Nanobody designs against a DUF6894 family protein

The target was a DUF6894 family protein from Aureimonas sp. SK2, possibly a single domain of it: MPRFFFHLFDGSEVVSDPEGMELAGLCEAKTEARADCRGFAVEELRSGRPFPIWSAVEICDGDGRVVHREWCRSLIPMTPIDHLRDPVAAEDAQRQAARGSRPGAGS

The starting nanobody, numbered sequentially along the chain, was: QVKLQQSGGGLVQPGGSLRLSCAASESISRFRLVGWYRQAPGNQRELVATISSTGSITYADSVKGRFTISRDNAKNTVYLQMNNLEPGDTAVYYCNLRRFWGAYGGIDYWGQGTQVTVSS

Structure prediction before any mutation:
Amino acid sequence: MPRFFFHLFDGSEVVSDPEGMELAGLCEAKTEARADCRGFAVEELRSGRPFPIWSAVEICDGDGRVVHREWCRSLIPMTPIDHLRDPVAAEDAQRQAARGSRPGAGS
Amino acid sequence: QVKLQQSGGGLVQPGGSLRLSCAASESISRFRLVGWYRQAPGNQRELVATISSTGSITYADSVKGRFTISRDNAKNTVYLQMNNLEPGDTAVYYCNLRRFWGAYGGIDYWGQGTQVTVSS
């Protein structure tokens, strides 16, 4: 089974996963990454810190390639308020993509 | 401040079985990974088996098909069923609870160790 690695980015800090997990595929890896985001968000809230809207778990395969990025904000249902599609939201997404992974210069 | 109490080791003949237990003082469901490592004299500590918060399991190649990890979240206990034991399985076995998240992430909790000896 392929091995996936789950690195937590919480703004300026990275918590690396040195061991990874053997999982059947990317679908299972996304399930793990979402659980990691949930666990991190719960602990931040328990510690009195804000929901980590700009934190993410990056999934790497055994070759070290980033195959997915799971944002903690994805745990929050997006509302149909038009601000969710406005320029501020687009700028935030662009900034976050630049921090969390290189947005596809070819990927 | 999590305390881990291990039990279940001992001396067994090749081909025998043992079951290790590790009881935690707090809910194991709050940990990303729970599992077992082992260390033989003169060797580095090595992964034996882990189970994730979602139930995904990883085994070292050397134990696949012989060892089974399980957990009981209601009892805050992790188990390792070891079947068809070989002399190469002789080691001190440690349970480990790993948290990737929380104040600083990367915080590990280790049990006290349980000797397993496989010899005729």

All structures and effects on binding described here were predicted by computer, not measured at the bench.

Changing tryptophan 101 to tyrosine in CDR3 gave a predicted gain. The tryptophan had lain against the target's helical Asp36, Gly39 and Phe40. The tyrosine reached its strand residues Leu8 and Val15 instead, a hydrophobic surface that may have suited the ring better. This mutant became the working design.

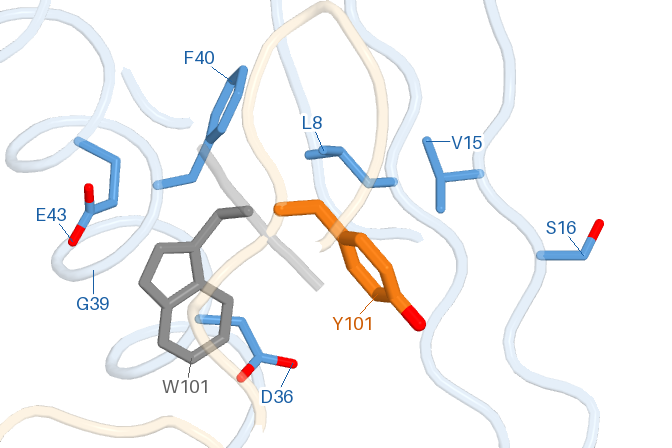
Tryptophan 101 to tyrosine near target Leu8, Val15, Asp36 and Phe40, with the old side chain gray, the new one orange and target residues blue. Dashes in these pictures mark polar contacts in a single prediction; the text counts only contacts that most of the models share.

Arginine 32 to lysine (CDR1), threonine 54 to serine (CDR2) and tyrosine 104 to tryptophan (CDR3) together brought a large predicted loss. Arg32 had formed salt bridges with the target's Asp17 and Asp36, Thr54 had hydrogen-bonded to its Glu32, and Tyr104 had lacked a steady partner. The mutant could not be placed reliably, and no single change could be blamed.

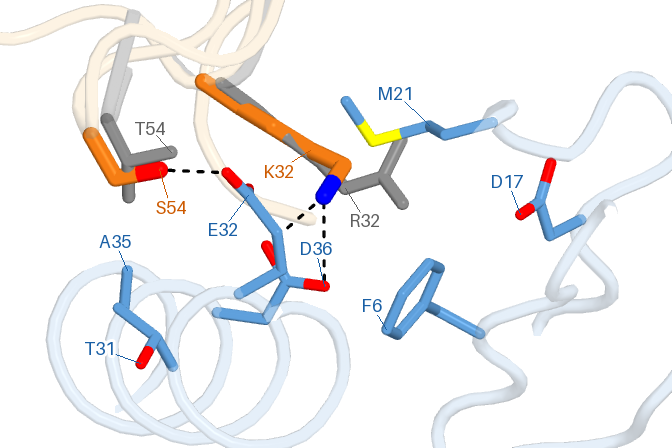
Arginine 32 to lysine and threonine 54 to serine, with target Asp17, Glu32 and Asp36.

Threonine 58 to asparagine in CDR2 produced a predicted gain and was kept. The threonine had only grazed the target's Arg3, Met21 and Glu22. The asparagine settled against Glu22 and hydrogen-bonded to its backbone, suggesting that an amide suited this loop.

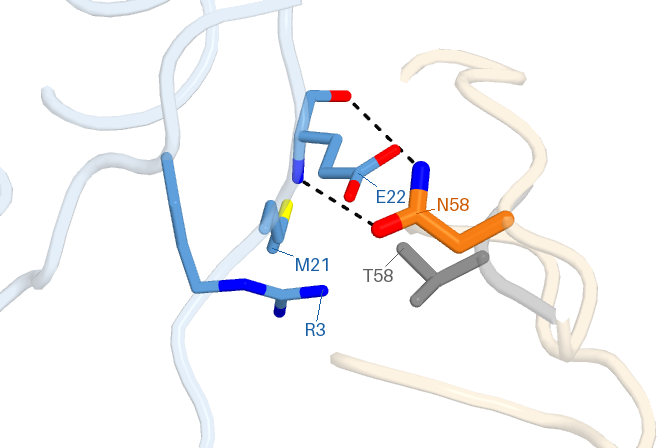
Threonine 58 to asparagine, with target Arg3, Met21 and Glu22.

Glycine 102 to tryptophan in CDR3 came out as a predicted loss. Where glycine had made little contact, the ring met the target's Leu8, Val15, Asp36, Phe40 and Val57. However, the binder shifted and its Arg32 lost the salt bridge to target Asp17, which may have outweighed the added packing.

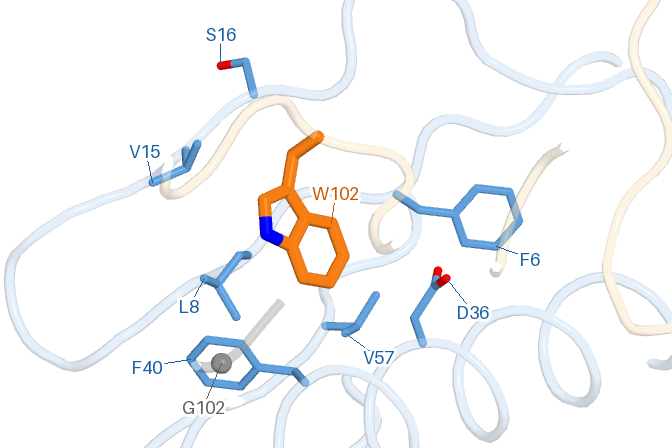
Glycine 102 to tryptophan, with target Leu8, Val15, Phe40 and Val57 and the old binder overlaid on the new pose.

With arginine 30 to glutamine in CDR1, the predicted loss was large. The arginine had rested against the target's Arg46 despite their like charges, and glutamine found no lasting partner. Any relief from repulsion was apparently outweighed as the binder moved, separating its Arg32 from target Asp17 and its Tyr101 from target Val15.

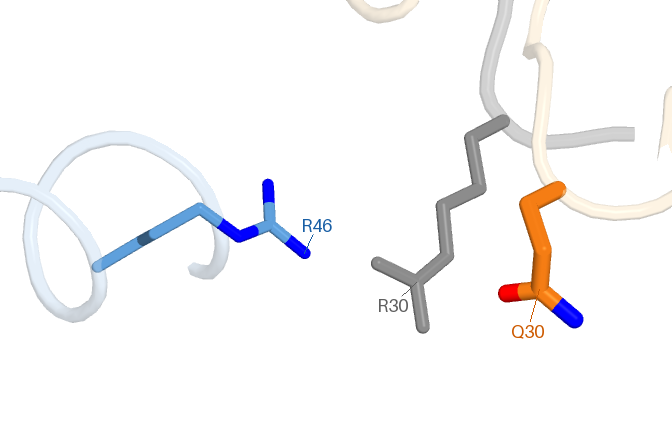
Arginine 30 to glutamine, with target Arg46.

Serine 53 to histidine in CDR2 led to a large predicted loss. The serine had just brushed the target's Ala35, and the histidine made no steady contact. So small a difference in contacts did not explain the result.

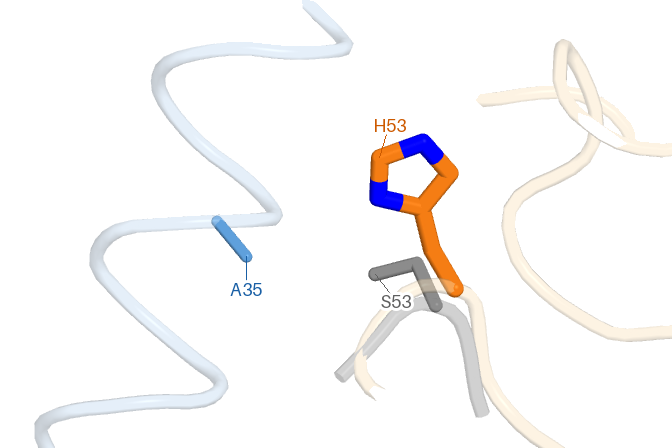
Serine 53 to histidine, with target Ala35.

Threonine 54 to lysine caused a large predicted loss. The threonine had sat against the target's Thr31 and Glu32, hydrogen-bonding to the latter. The binder now docked differently, with the lysine by target Asp10 and Phe40, paired with Glu44 and close to the like-charged Arg49. A long side chain probably fitted the original site poorly.

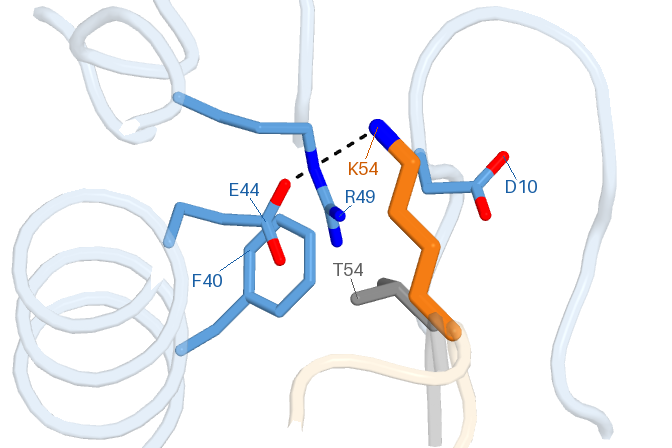
Threonine 54 to lysine, with target Asp10, Phe40, Glu44 and Arg49 and the old binder overlaid on the new pose.

Combining threonine 54 to valine, tyrosine 101 to arginine and glycine 102 to tryptophan yielded a predicted gain and a new working design. Val54 stayed against the target's Thr31 and Glu32, without the hydrogen bond. Arg101 left the target's Leu8 and Val15 to lie along Phe6 and Asp17 and form salt bridges with Glu32 and Asp36. Trp102 covered the vacated patch, reached target Val57 and hydrogen-bonded to the backbone of Phe6. The binder shifted, and its Arg32 traded target Asp17 for Glu32. Tryptophan may have fared better here because Tyr101 no longer competed for the same surface, though the changes could not be credited separately.

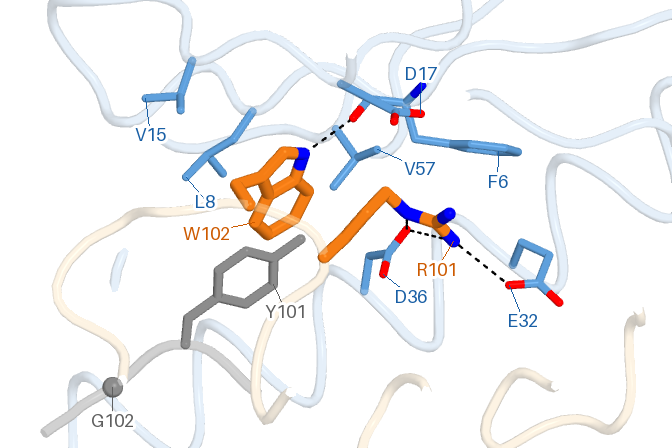
Tyrosine 101 to arginine and glycine 102 to tryptophan, with target Phe6, Leu8, Val15, Glu32 and Asp36 and the old binder overlaid on the new pose.

A large predicted loss followed arginine 32 to asparagine, arginine 99 to asparagine (CDR3) and arginine 101 to leucine, made together. No dependable pose emerged. Arg99 had lacked a steady contact, but the other arginines had both paired with the target's Glu32 and Asp36, so stripping charge from that acidic patch was a plausible cause.

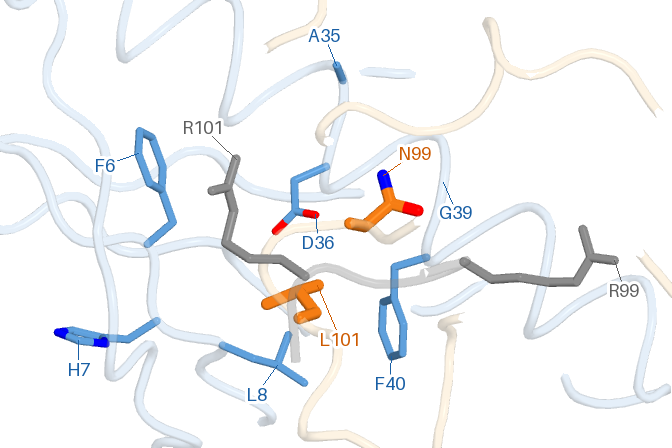
Arginine 101 to leucine and arginine 99 to asparagine, with target Phe6, Asp36 and Phe40.

Serine 53 to arginine registered a predicted loss. Serine's light touch on the target's Ala35 disappeared, and the arginine gained no regular partner. The binder's neighboring Val54 came away from target Thr31, hinting at a disturbed CDR2, although its Asn58 gained a hydrogen bond to target Arg3.

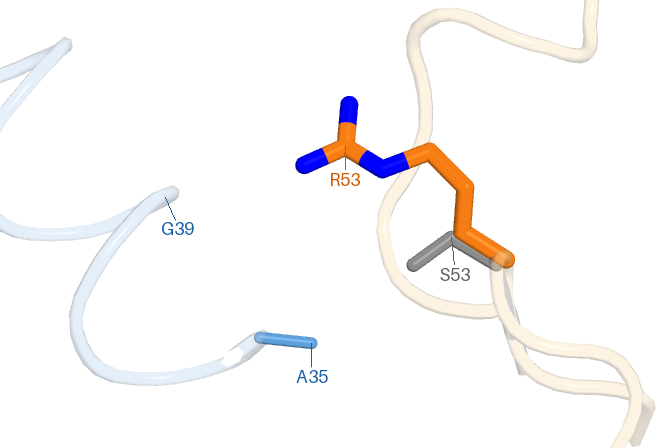
Serine 53 to arginine, with target Ala35 and Gly39.

For arginine 32 to aspartate, the result was a large predicted loss. The arginine had formed salt bridges with the target's Glu32 and Asp36, hydrogen-bonded to the Glu32 backbone and leaned on Ala35. Aspartate would have faced those acids with a like charge, probably explaining why no convincing pose was found.

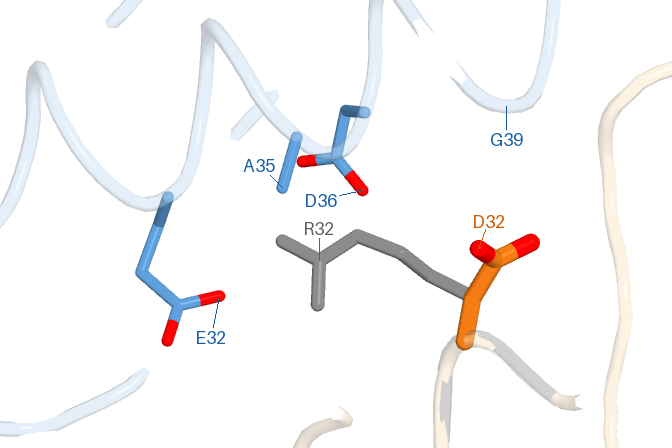
Arginine 32 to aspartate, with target Glu32, Ala35 and Asp36 and the mutant overlaid on the earlier pose.

Arginine 32 to lysine, on its own, left predicted binding about level, and the working design retained arginine. Lysine preserved the salt bridges and backbone hydrogen bond, though not the contact with target Ala35. Positive charge therefore seemed to matter more than which side chain supplied it.

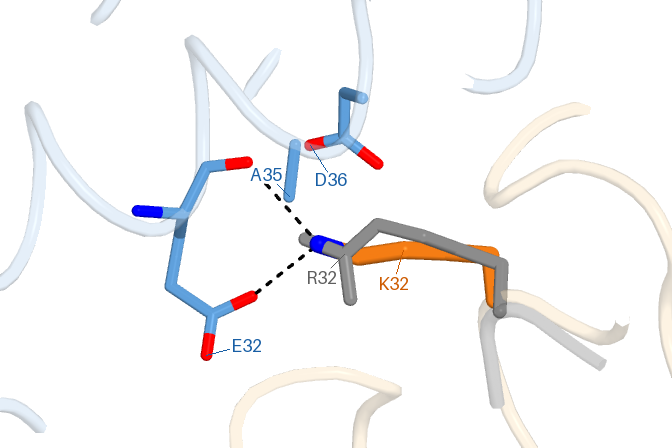
Arginine 32 to lysine, with target Glu32, Ala35 and Asp36.

Serine 53 to valine resulted in a large predicted loss. Both residues only skimmed the target's Ala35, while the binder's Tyr104 lost a hydrogen bond to target Asp10. The contacts again offered little explanation, and serine may have supported the shape of CDR2.

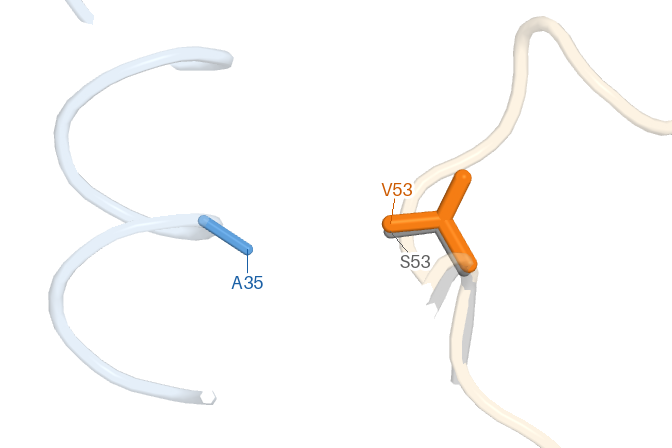
Serine 53 to valine, with target Ala35.

Valine 54 to serine, arginine 101 to tyrosine and tryptophan 102 to glycine jointly gave a large predicted loss. Ser54 hydrogen-bonded to the target's Glu32, but Tyr101 returned to Leu8 and Val15 without arginine's salt bridges, and Gly102 scarcely reached the target. The binder shifted, taking its Arg32 away from target Glu32 and Ala35. The CDR3 arginine and tryptophan had probably helped to hold the pose.

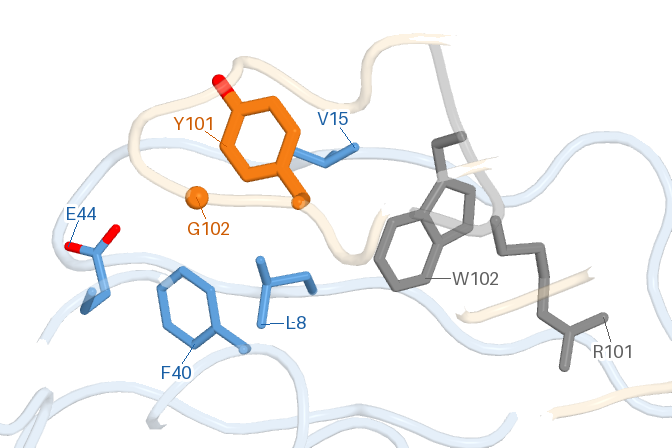
Tryptophan 102 to glycine and arginine 101 to tyrosine, with target Leu8, Val15, Phe40 and Glu44 and the old binder overlaid on the new pose.

Arginine 101 to asparagine showed a predicted loss. The asparagine still touched the target's Phe6 and hydrogen-bonded to Asp36, but the salt bridges to Glu32 and Asp36 and the contact with Asp17 were gone. This site appeared to reward arginine's charge and reach.

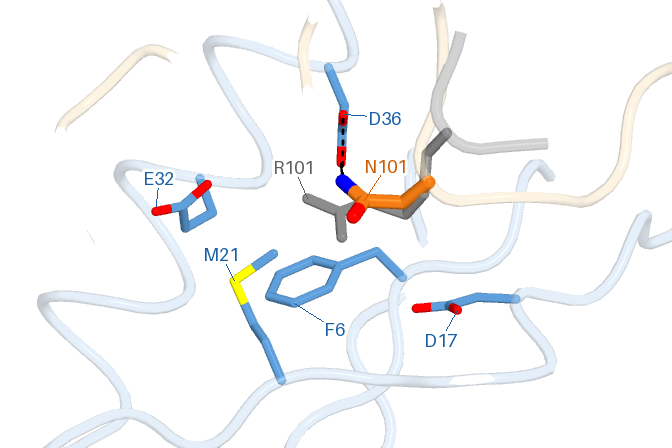
Arginine 101 to asparagine, with target Phe6, Asp17, Glu32 and Asp36.

A predicted loss came from asparagine 58 to tryptophan. In the working design, the asparagine had touched the target's Met21 and hydrogen-bonded to the backbone of Gly20. Tryptophan kept only the Met21 contact, and the binder's Tyr37 lost its packing against target Glu19. Bulk seemed a poor substitute for the backbone bond.

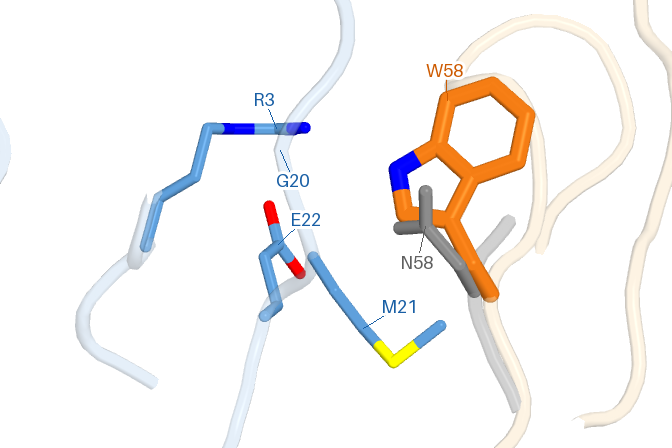
Asparagine 58 to tryptophan, with target Gly20, Met21 and Glu22.

Tryptophan 102 to glycine, made alone, amounted to a predicted loss. Glycine only grazed the target's Val15 and Ser16, giving up the ring's broad contact with Leu8, Val15, Asp17, Asp36 and Val57 and its bond to the Phe6 backbone. Alongside Arg101, then, the tryptophan appeared to contribute in its own right.

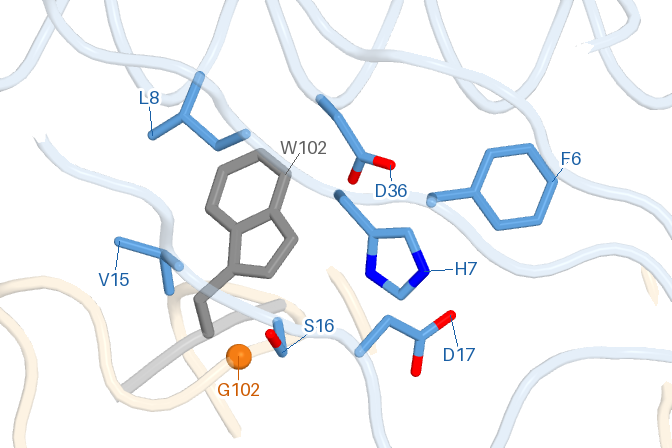
Tryptophan 102 to glycine, with target Phe6, Leu8, Val15 and Ser16.

Arginine 32 to proline, arginine 101 to leucine and tryptophan 102 to aspartate together incurred a large predicted loss. The mutant had no trustworthy pose. It lacked both partners for the target's Glu32 and Asp36 and put an acid where the ring had covered Leu8 and Val15. Any of these changes could have contributed.

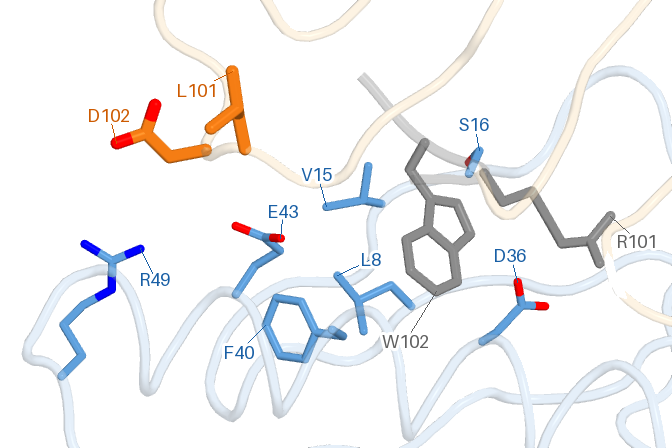
Tryptophan 102 to aspartate and arginine 101 to leucine, with target Leu8, Val15 and Asp36 and the mutant overlaid on the earlier pose.

The best design overall carried threonine 54 to valine, threonine 58 to asparagine, tryptophan 101 to arginine and glycine 102 to tryptophan. It showed a large predicted gain over the start, with a confidently modelled interface.

Its sequence was: QVKLQQSGGGLVQPGGSLRLSCAASESISRFRLVGWYRQAPGNQRELVATISSVGSINYADSVKGRFTISRDNAKNTVYLQMNNLEPGDTAVYYCNLRRFRWAYGGIDYWGQGTQVTVSS

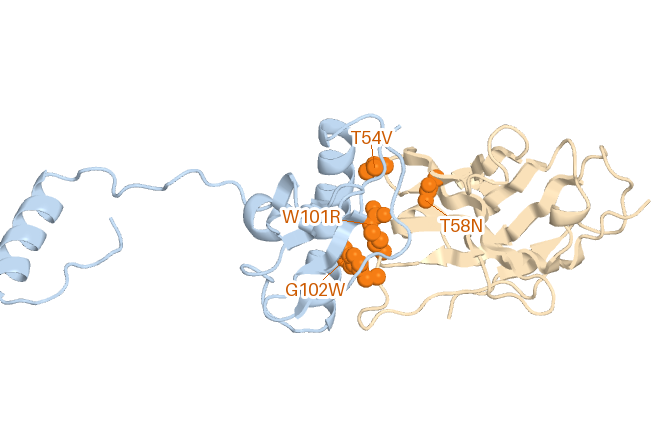
The final complex, with the target pale blue, the binder pale orange and side chains that differ from the start as orange spheres.

The predictions favored positive charge facing the target's Glu32 and Asp36, supplied by arginine or lysine at binder position 32 and arginine at 101. With Arg101 present, they favored tryptophan at 102 over the target's Leu8, Val15 and Val57. In CDR2 they favored serine at 53, a compact residue such as valine at 54, and asparagine at 58 to bond with the target's loop backbone. The binder's Tyr37 and Arg98 met target Glu19 and its Lys64 met Glu22, although those positions were never varied. The predictions argued against an acid at binder position 32, loss of charge at 101, lysine at 54, tryptophan at 58, any tested replacement of Ser53 and, in an earlier pose, glutamine at 30.